The starting design was a 122-residue nanobody against small ribosomal subunit protein uS5 from Magnetococcus marinus. All structures and binding effects described here were computed, not measured.

Target sequence: MSQREKKNQEAVYESESEFIEKLVAIKRTAKVVKGGSRFNFSAIVVVGDGKGSVGYGLGKAKEVPEAIRKATDQAQKQMIKVEIKDGRTIFHETIGRFGAGNVVLRPASAGTGIIAGGSMRPIFEAIGISDVLAKSTGTSNPHNLIKATFAALQNISPPKRVAAKRGLAAKNVRIRD

Starting nanobody: EVQLVESGGGLVQPGGSLRLSCAASGFDFGIYSWAWYRQAPGKGRELVAGISFSGRIYYADSVKGRFTISRDNAKNTLYLQMNSLRPEDTAVYYCAAQYSNGRFREGEFDYWGQGTLVTVSS

Folding the sequences together gives this model.
């Protein structure tokens, strides 16, 4: 009764489309070939289930729709699963890096919303995080920021999983919000 | 400016068919997701069908097997073929579009048409 009641309001409209996809970036790329330049497109897509699973993909093709399809397919094949605190936020502060991208994620109280730069926001929307503080430093390149954000997300460890992974008793591992 | 104009609504008998069209102008298309919503008198607006920027298609359970969403990218036009119409399909039908987003949530759509009335009645 309670699970159905709590989710019905959003689930009525979102359950028809539980698969979440977000187009993060499209850019035209040049490929130098014999006789001149050929143009390709690259697309970055984020997908998720709104329940802790999220992936990203990079697709390249001669046409935008195909680049998007390839990116979406790749994103679905490389999903990560992250435990979400209370169905809305992360368990603790975490840091992720990729290239010049440096991302810090912090838990946030209910009602705060997603406070994040444009390239990071789709990731939280897709994974099902509704309250989080995210800050990036270094480059604003979307590809690096997304990879850094995924690295930060993969560093999240609830107390039970951390203890099992490292062979430690859960009482010896502290998770700070 | 981006504009969406629906057409093809009208009065039809139960069991009949209609095809709705949504002409889009001002779009640099290819990366928009599209949906049809409907609103019956006195009720909230509900999602009927959607097609995402990646080509993923969704139908509400109440219309599955009877309605078909499609788009013609060359004409920048979204369609809804409605077959086996029932009185409960009576509503104003709206098309909607959103940039870069394939999540079909009403509050996330950026552009809305003015709607076209479909009445299913004997």
């Amino acid at each position: 009764m309670s699970q159905r009641e709590k989710k019905n309001q959003e689930a009525v409209y979102e359950s028809e489309s539980e698969f979440i996809e977000k187009l993060v970036a499209i850019k035209r790329t040049a490929k130098v070939v014999k006789g001149g330049s050929r143009f390709n497109f690259s697309a970055i897509v984020v997908v998720g289930d709104g329940k802790g699973s999220v992936g990203y993909g990079l697709g390249k093709a001669k046409e935008v729709p195909e680049a998007i399809r390839k990116a979406t397919d790749q994103a679905q094949k490389q999903m990560i699963k992250v435990e979400i605190k209370d169905g809305r936020t992360i368990f603790h502060e975490t840091i992720g890096r990729f290239g010049a991208g440096n991302v810090v994620l912090r838990p946030a109280s209910a009602g705060t919303g997603i406070i994040a730069g444009g390239s990071m926001r789709p990731i939280f929307e897709a994974i099902g995080i509704s309250d989080v503080l995210a800050k990036s430093t270094g480059t604003s390149n979307p590809h690096n920021l997304i990879k850094a954000t995924f690295a930060a997300l993969q560093n999240i460890s609830p107390p039970k999983r951390v203890a099992a992974k490292r062979g430690l008793a859960a009482k010896n591992v502290r998770i700070r919000d | 400016e981006v504009q969406l104009v629906e057409s093809g609504g009208g009065l039809v008998q139960p069991g009949g068919s209609l095809r709705l069209s949504c002409a889009a102008s001002g779009f640099d298309f290819g990366i928009y997701s599209w949906a049809w919503y409907r609103q019956a008198p006195g009720k909230g607006r509900e999602l009927v069908a959607g097609i995402s920027f990646s080509g993923r298609i969704y139908y509400a359970d109440s219309v599955k097997g009877r309605f078909t969403i499609s788009r013609d990218n060359a004409k920048n036009t979204l369609y809804l073929q409605m077959n086996s119409l029932r009185p409960e399909d009576t509503a104003v039908y709206y098309c909607a579009a959103q940039y870069s987003n394939g999540r079909f949530r009403e509050g996330e759509f950026d552009y809305w048409g003015q709607g076209t009335l479909v009445t299913v009645s004997s």

Numbering is sequential along each chain and follows no antibody scheme. The binder's CDR3 lay along a target strand, with Ser100 and Gly102 making backbone hydrogen bonds to target Leu23 and Glu21. From CDR2, Ser52, Ser54 and Arg56 converged on that glutamate, while Phe53 rested against the strand and target Val45 and Ile68. Ile31 of CDR1 touched target Leu23. This design was the first baseline.

The first mutant, S100G+N101S, changed binder residues that lay against target Leu23 and Lys22, respectively. In the prediction, it ended up binding about as well as before. Gly100 kept the backbone bond but lost the packing, and Ser101 hydrogen-bonded to Lys22. A shift brought binder Tyr99 onto Leu23, perhaps compensating.

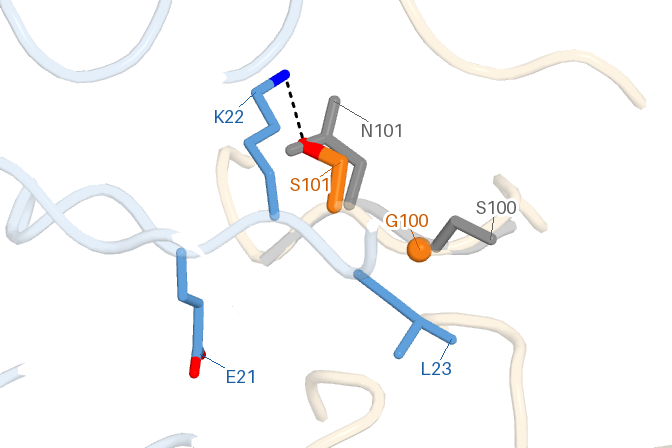
S100G+N101S beside target Glu21, Lys22 and Leu23, with old side chains gray, new ones orange and target residues blue. Here and below, any dashes link polar atoms that lie close in one sampled model; only those that persist from model to model count as bonds in the text.

R56I+R103K replaced binder Arg56, which touched target Phe19 and formed a salt bridge with Glu21, and binder Arg103, which touched target Ile20. The outcome was a large predicted loss of binding. The complex could not be modelled reliably; the missing salt bridge may have mattered, but neither substitution was tested alone.

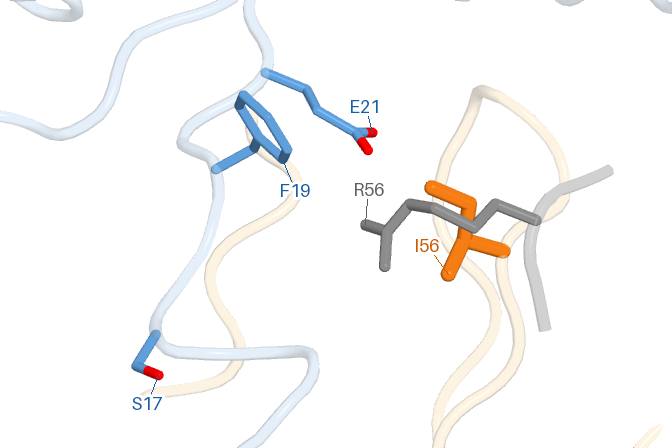
R56I with target Ser17, Phe19 and Glu21.

Y58K+N101H altered the binder's contacts with target Glu16 and Lys22. Modelled with the target, this mutant was seemingly a far weaker binder. No dependable pose emerged to show why.

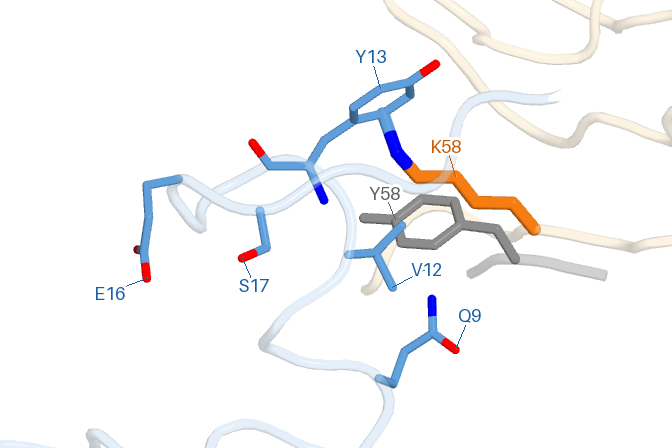
Y58K with target Gln9, Val12, Tyr13, Glu16 and Ser17.

S100L enlarged the binder side chain resting on target Leu23. It gave a computed affinity that was essentially conserved. Leu100 retained the packing and the backbone bond, suggesting that the main chain mattered more here than side-chain size.

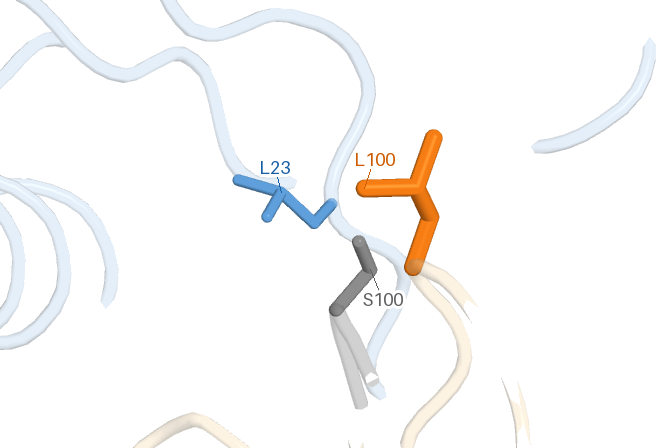
S100L beside target Leu23.

Y58K+S100G changed the binder residues packed against target Glu16 and Leu23. The prediction, in short: likely no change. Lys58 lay against target Glu14 and Ser15, bonding to the latter's backbone, and binder Tyr99 reached Leu23. These gains may have offset the loss of binder Arg56's salt bridge.

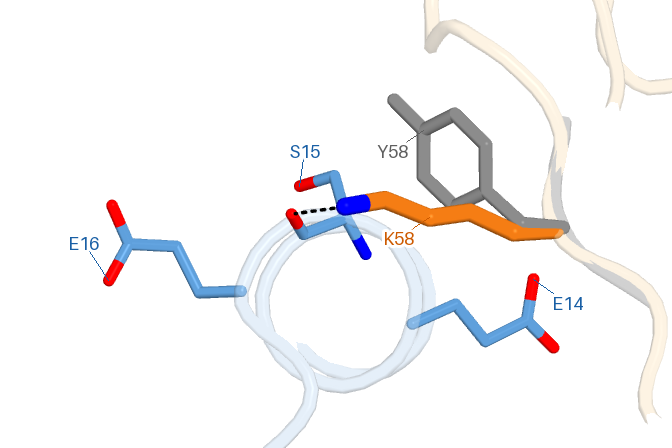
Y58K near target Glu14, Ser15 and Glu16, with the old binder overlaid on the new pose.

Y58K+G102S replaced the tyrosine on target Glu16 and the glycine bonded to target Glu21's backbone. Next to the baseline, this mutant was predicted to bind far worse. It had no reliable pose, so contacts could not explain the drop or assign it to either substitution.

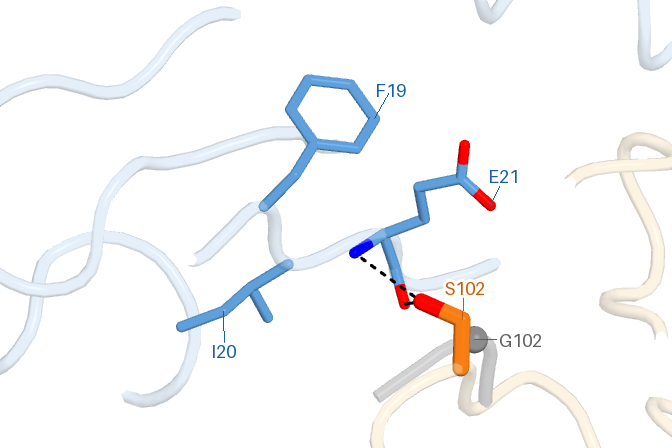
G102S with target Phe19, Ile20 and Glu21.

As for Y58H+G102Q, which changed the same partners of target Glu16 and Glu21, the binder ended up with far weaker predicted binding. Its placement was uncertain. Glutamine may have crowded the strand, though the histidine could also have contributed.

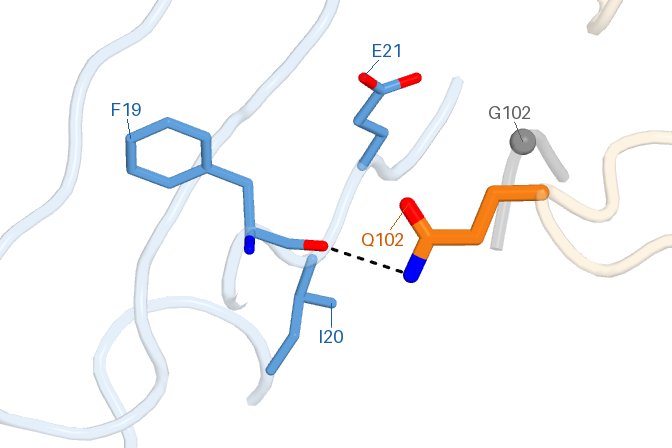
G102Q with target Phe19, Ile20 and Glu21.

G102Y+R105N replaced the glycine paired with target Glu21 and a binder arginine that had no lasting contact. The computed outcome was a loss of binding, again without a trustworthy pose. An aromatic ring might fit poorly where the backbones meet, but its effect was not isolated.

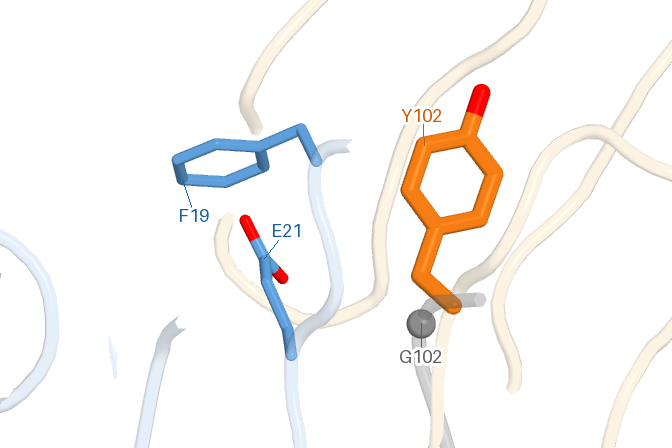
G102Y with target Phe19 and Glu21.

Y58N alone removed the binder's ring from target Glu16. The modelled mutant appeared to be a weaker binder. Asn58 only grazed target Arg4 and Tyr13, and the shifted binder lost CDR3 packing on target Ile20 and Lys22. Binder Arg56 also approached target Arg4 and Lys6, where like charges probably repelled.

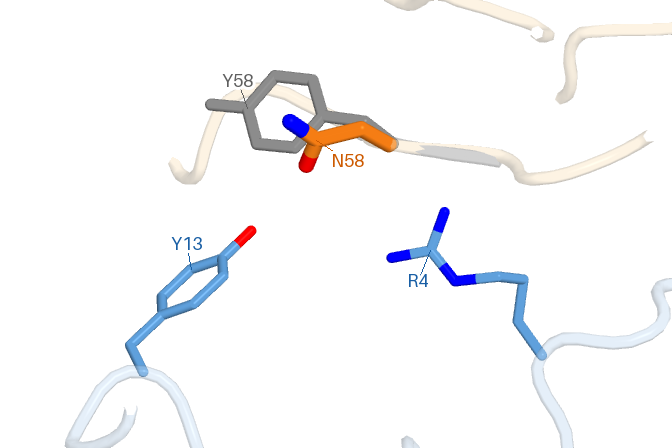
Y58N near target Arg4 and Tyr13, with the old binder overlaid on the new pose.

S100G+G102S exchanged the binder residues bonded to the backbone of target Leu23 and Glu21. Together they improved the predicted affinity, and this mutant became the baseline. Both backbone bonds survived, while Ser102 added packing on Glu21 and a side-chain hydrogen bond to its backbone. Binder Ile31 and Tyr99 reached target Ile26 and Leu23, respectively. A small hydroxyl side chain plausibly reinforced the strand pairing, although its poor showing alongside Y58K suggests that any benefit depended on context.

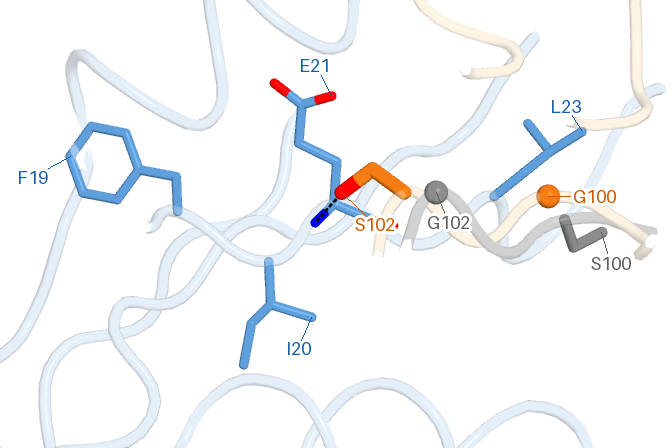
S100G+G102S along target Phe19, Ile20, Glu21 and Leu23, with the old binder overlaid on the new pose.

I57T changed a binder residue that only brushed target Ala11. The short version: likely no change in computed binding, so the baseline stayed. Thr57's backbone bonded to target Glu16, which also formed a salt bridge with binder Arg56. The newly acquired Ile31 and Tyr99 contacts disappeared, perhaps cancelling the gain.

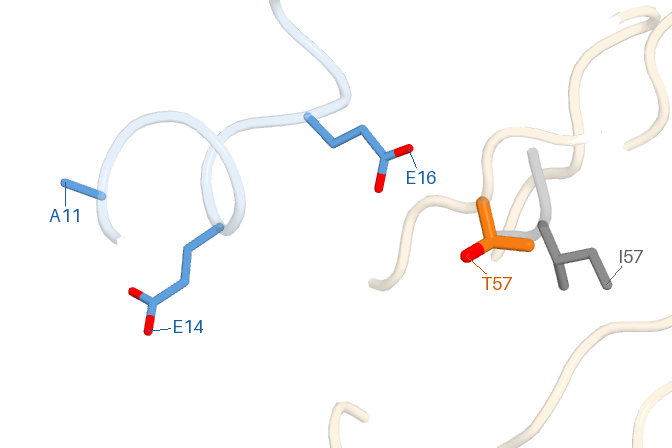
I57T with target Ala11, Glu14 and Glu16.

Y58N+N101K replaced binder Tyr58, now without a steady contact, and Asn101, which rested on target Lys22. Compared with the baseline, it was expected to bind far worse. No pose was convincing. Lysine beside Lys22 could be repulsive, and Y58N had already fared poorly alone.

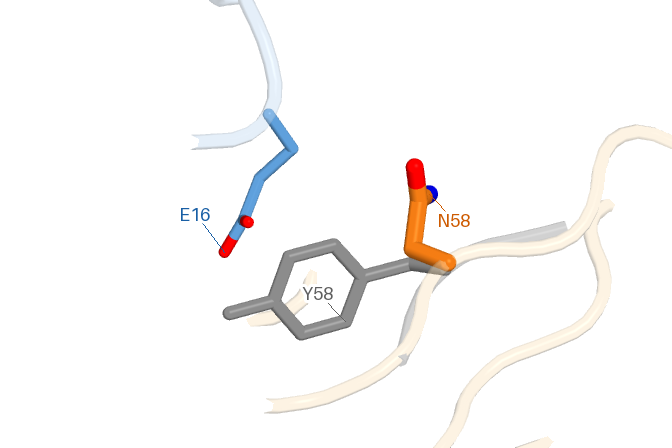
Y58N near target Glu16, with the old binder overlaid on the new pose.

G30D+E106A changed binder Gly30, which skimmed target Ile68, and binder Glu106, which had no consistent partner. The mutant ended up binding slightly better in the model and became the baseline. Asp30 packed against target Val64 and Pro65, while Ala106 made no steady contact. Reaching this helix may have helped, though the substitutions were not separated.

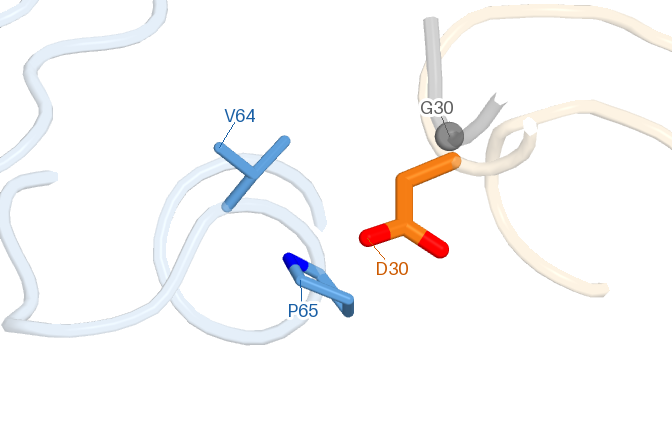
G30D beside target Val64 and Pro65.

N101Y put a ring in place of the binder asparagine on target Lys22. The outcome was a predicted loss of binding. Tyr101 still touched Lys22, but binder Asp30 left target Val64 and binder Tyr99 left target Leu23. Those losses may have outweighed new CDR2 contacts.

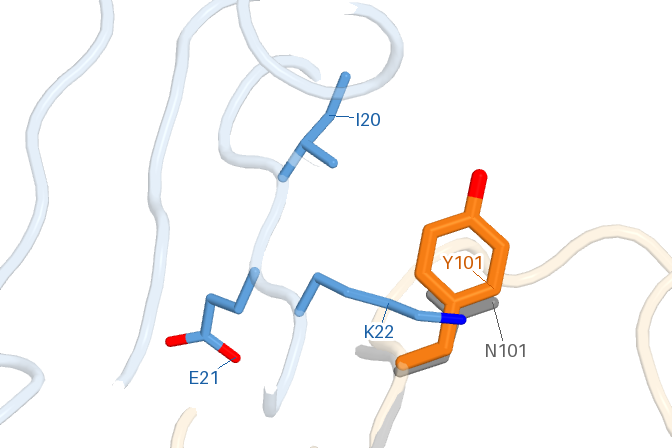
N101Y with target Ile20, Glu21 and Lys22.

S54I replaced a binder serine that hydrogen-bonded to target Glu21. Modelled in the complex, the mutant was seemingly a stronger binder, and it became the baseline. Ile54 packed against Glu21, and in the shifted pose binder Ser102 bonded to the glutamate's side chain. The binder thus appeared to gain nonpolar packing while still supplying the carboxylate with a hydroxyl partner.

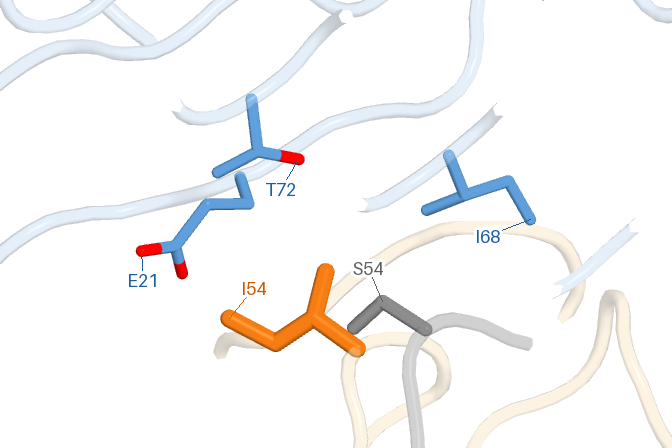
S54I with target Glu21, Ile68 and Thr72.

N101H again changed the binder asparagine lying against target Lys22. Introduced into the baseline, it compromised the predicted affinity. His101 hydrogen-bonded to Lys22 but no longer packed on it, and the pose moved. As with tyrosine, a bulkier residue may have fitted poorly, despite new contacts with target Glu16 and Ser17.

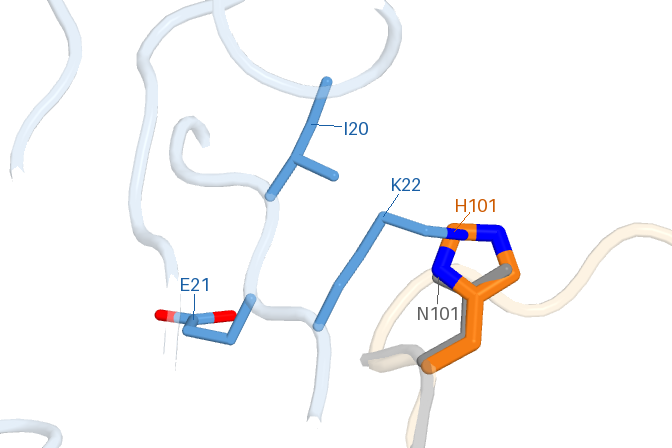
N101H with target Ile20, Glu21 and Lys22.

The best design overall carried G30D+S54I+S100G+G102S+E106A. It had a confidently modelled interface and was predicted to bind far better than the start.

Final nanobody: EVQLVESGGGLVQPGGSLRLSCAASGFDFDIYSWAWYRQAPGKGRELVAGISFIGRIYYADSVKGRFTISRDNAKNTLYLQMNSLRPEDTAVYYCAAQYGNSRFRAGEFDYWGQGTLVTVSS

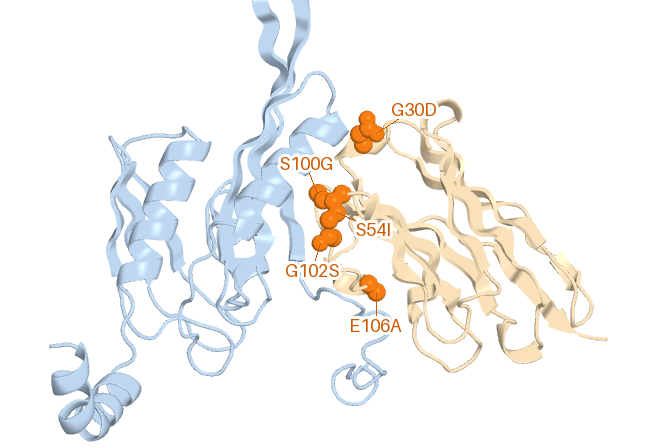
The final complex, with the target pale blue, the binder pale orange and side chains that differ from the start as orange spheres.

The predictions favored a binder built around the target strand from Ile20 to Leu23. Binder positions 100 and 102 paired with its backbone, best as glycine and serine together, although position 100 also tolerated leucine. Position 101 suited a small polar residue against target Lys22. Target Glu21 was best served by a mixture of charge from binder Arg56, a hydroxyl from Ser102 and nonpolar packing from Phe53 and Ile54. Binder Ile31 and Tyr99 covered target Leu23, Arg103 lay on target Ile20, and Asp30 extended the interface to the neighboring helix.

The predictions disfavored rings at binder position 101 and asparagine at 58. Lysine at 101, large residues at 102 and the joint replacement of Arg56 and Arg103 also looked worth avoiding, though that evidence came only from paired substitutions.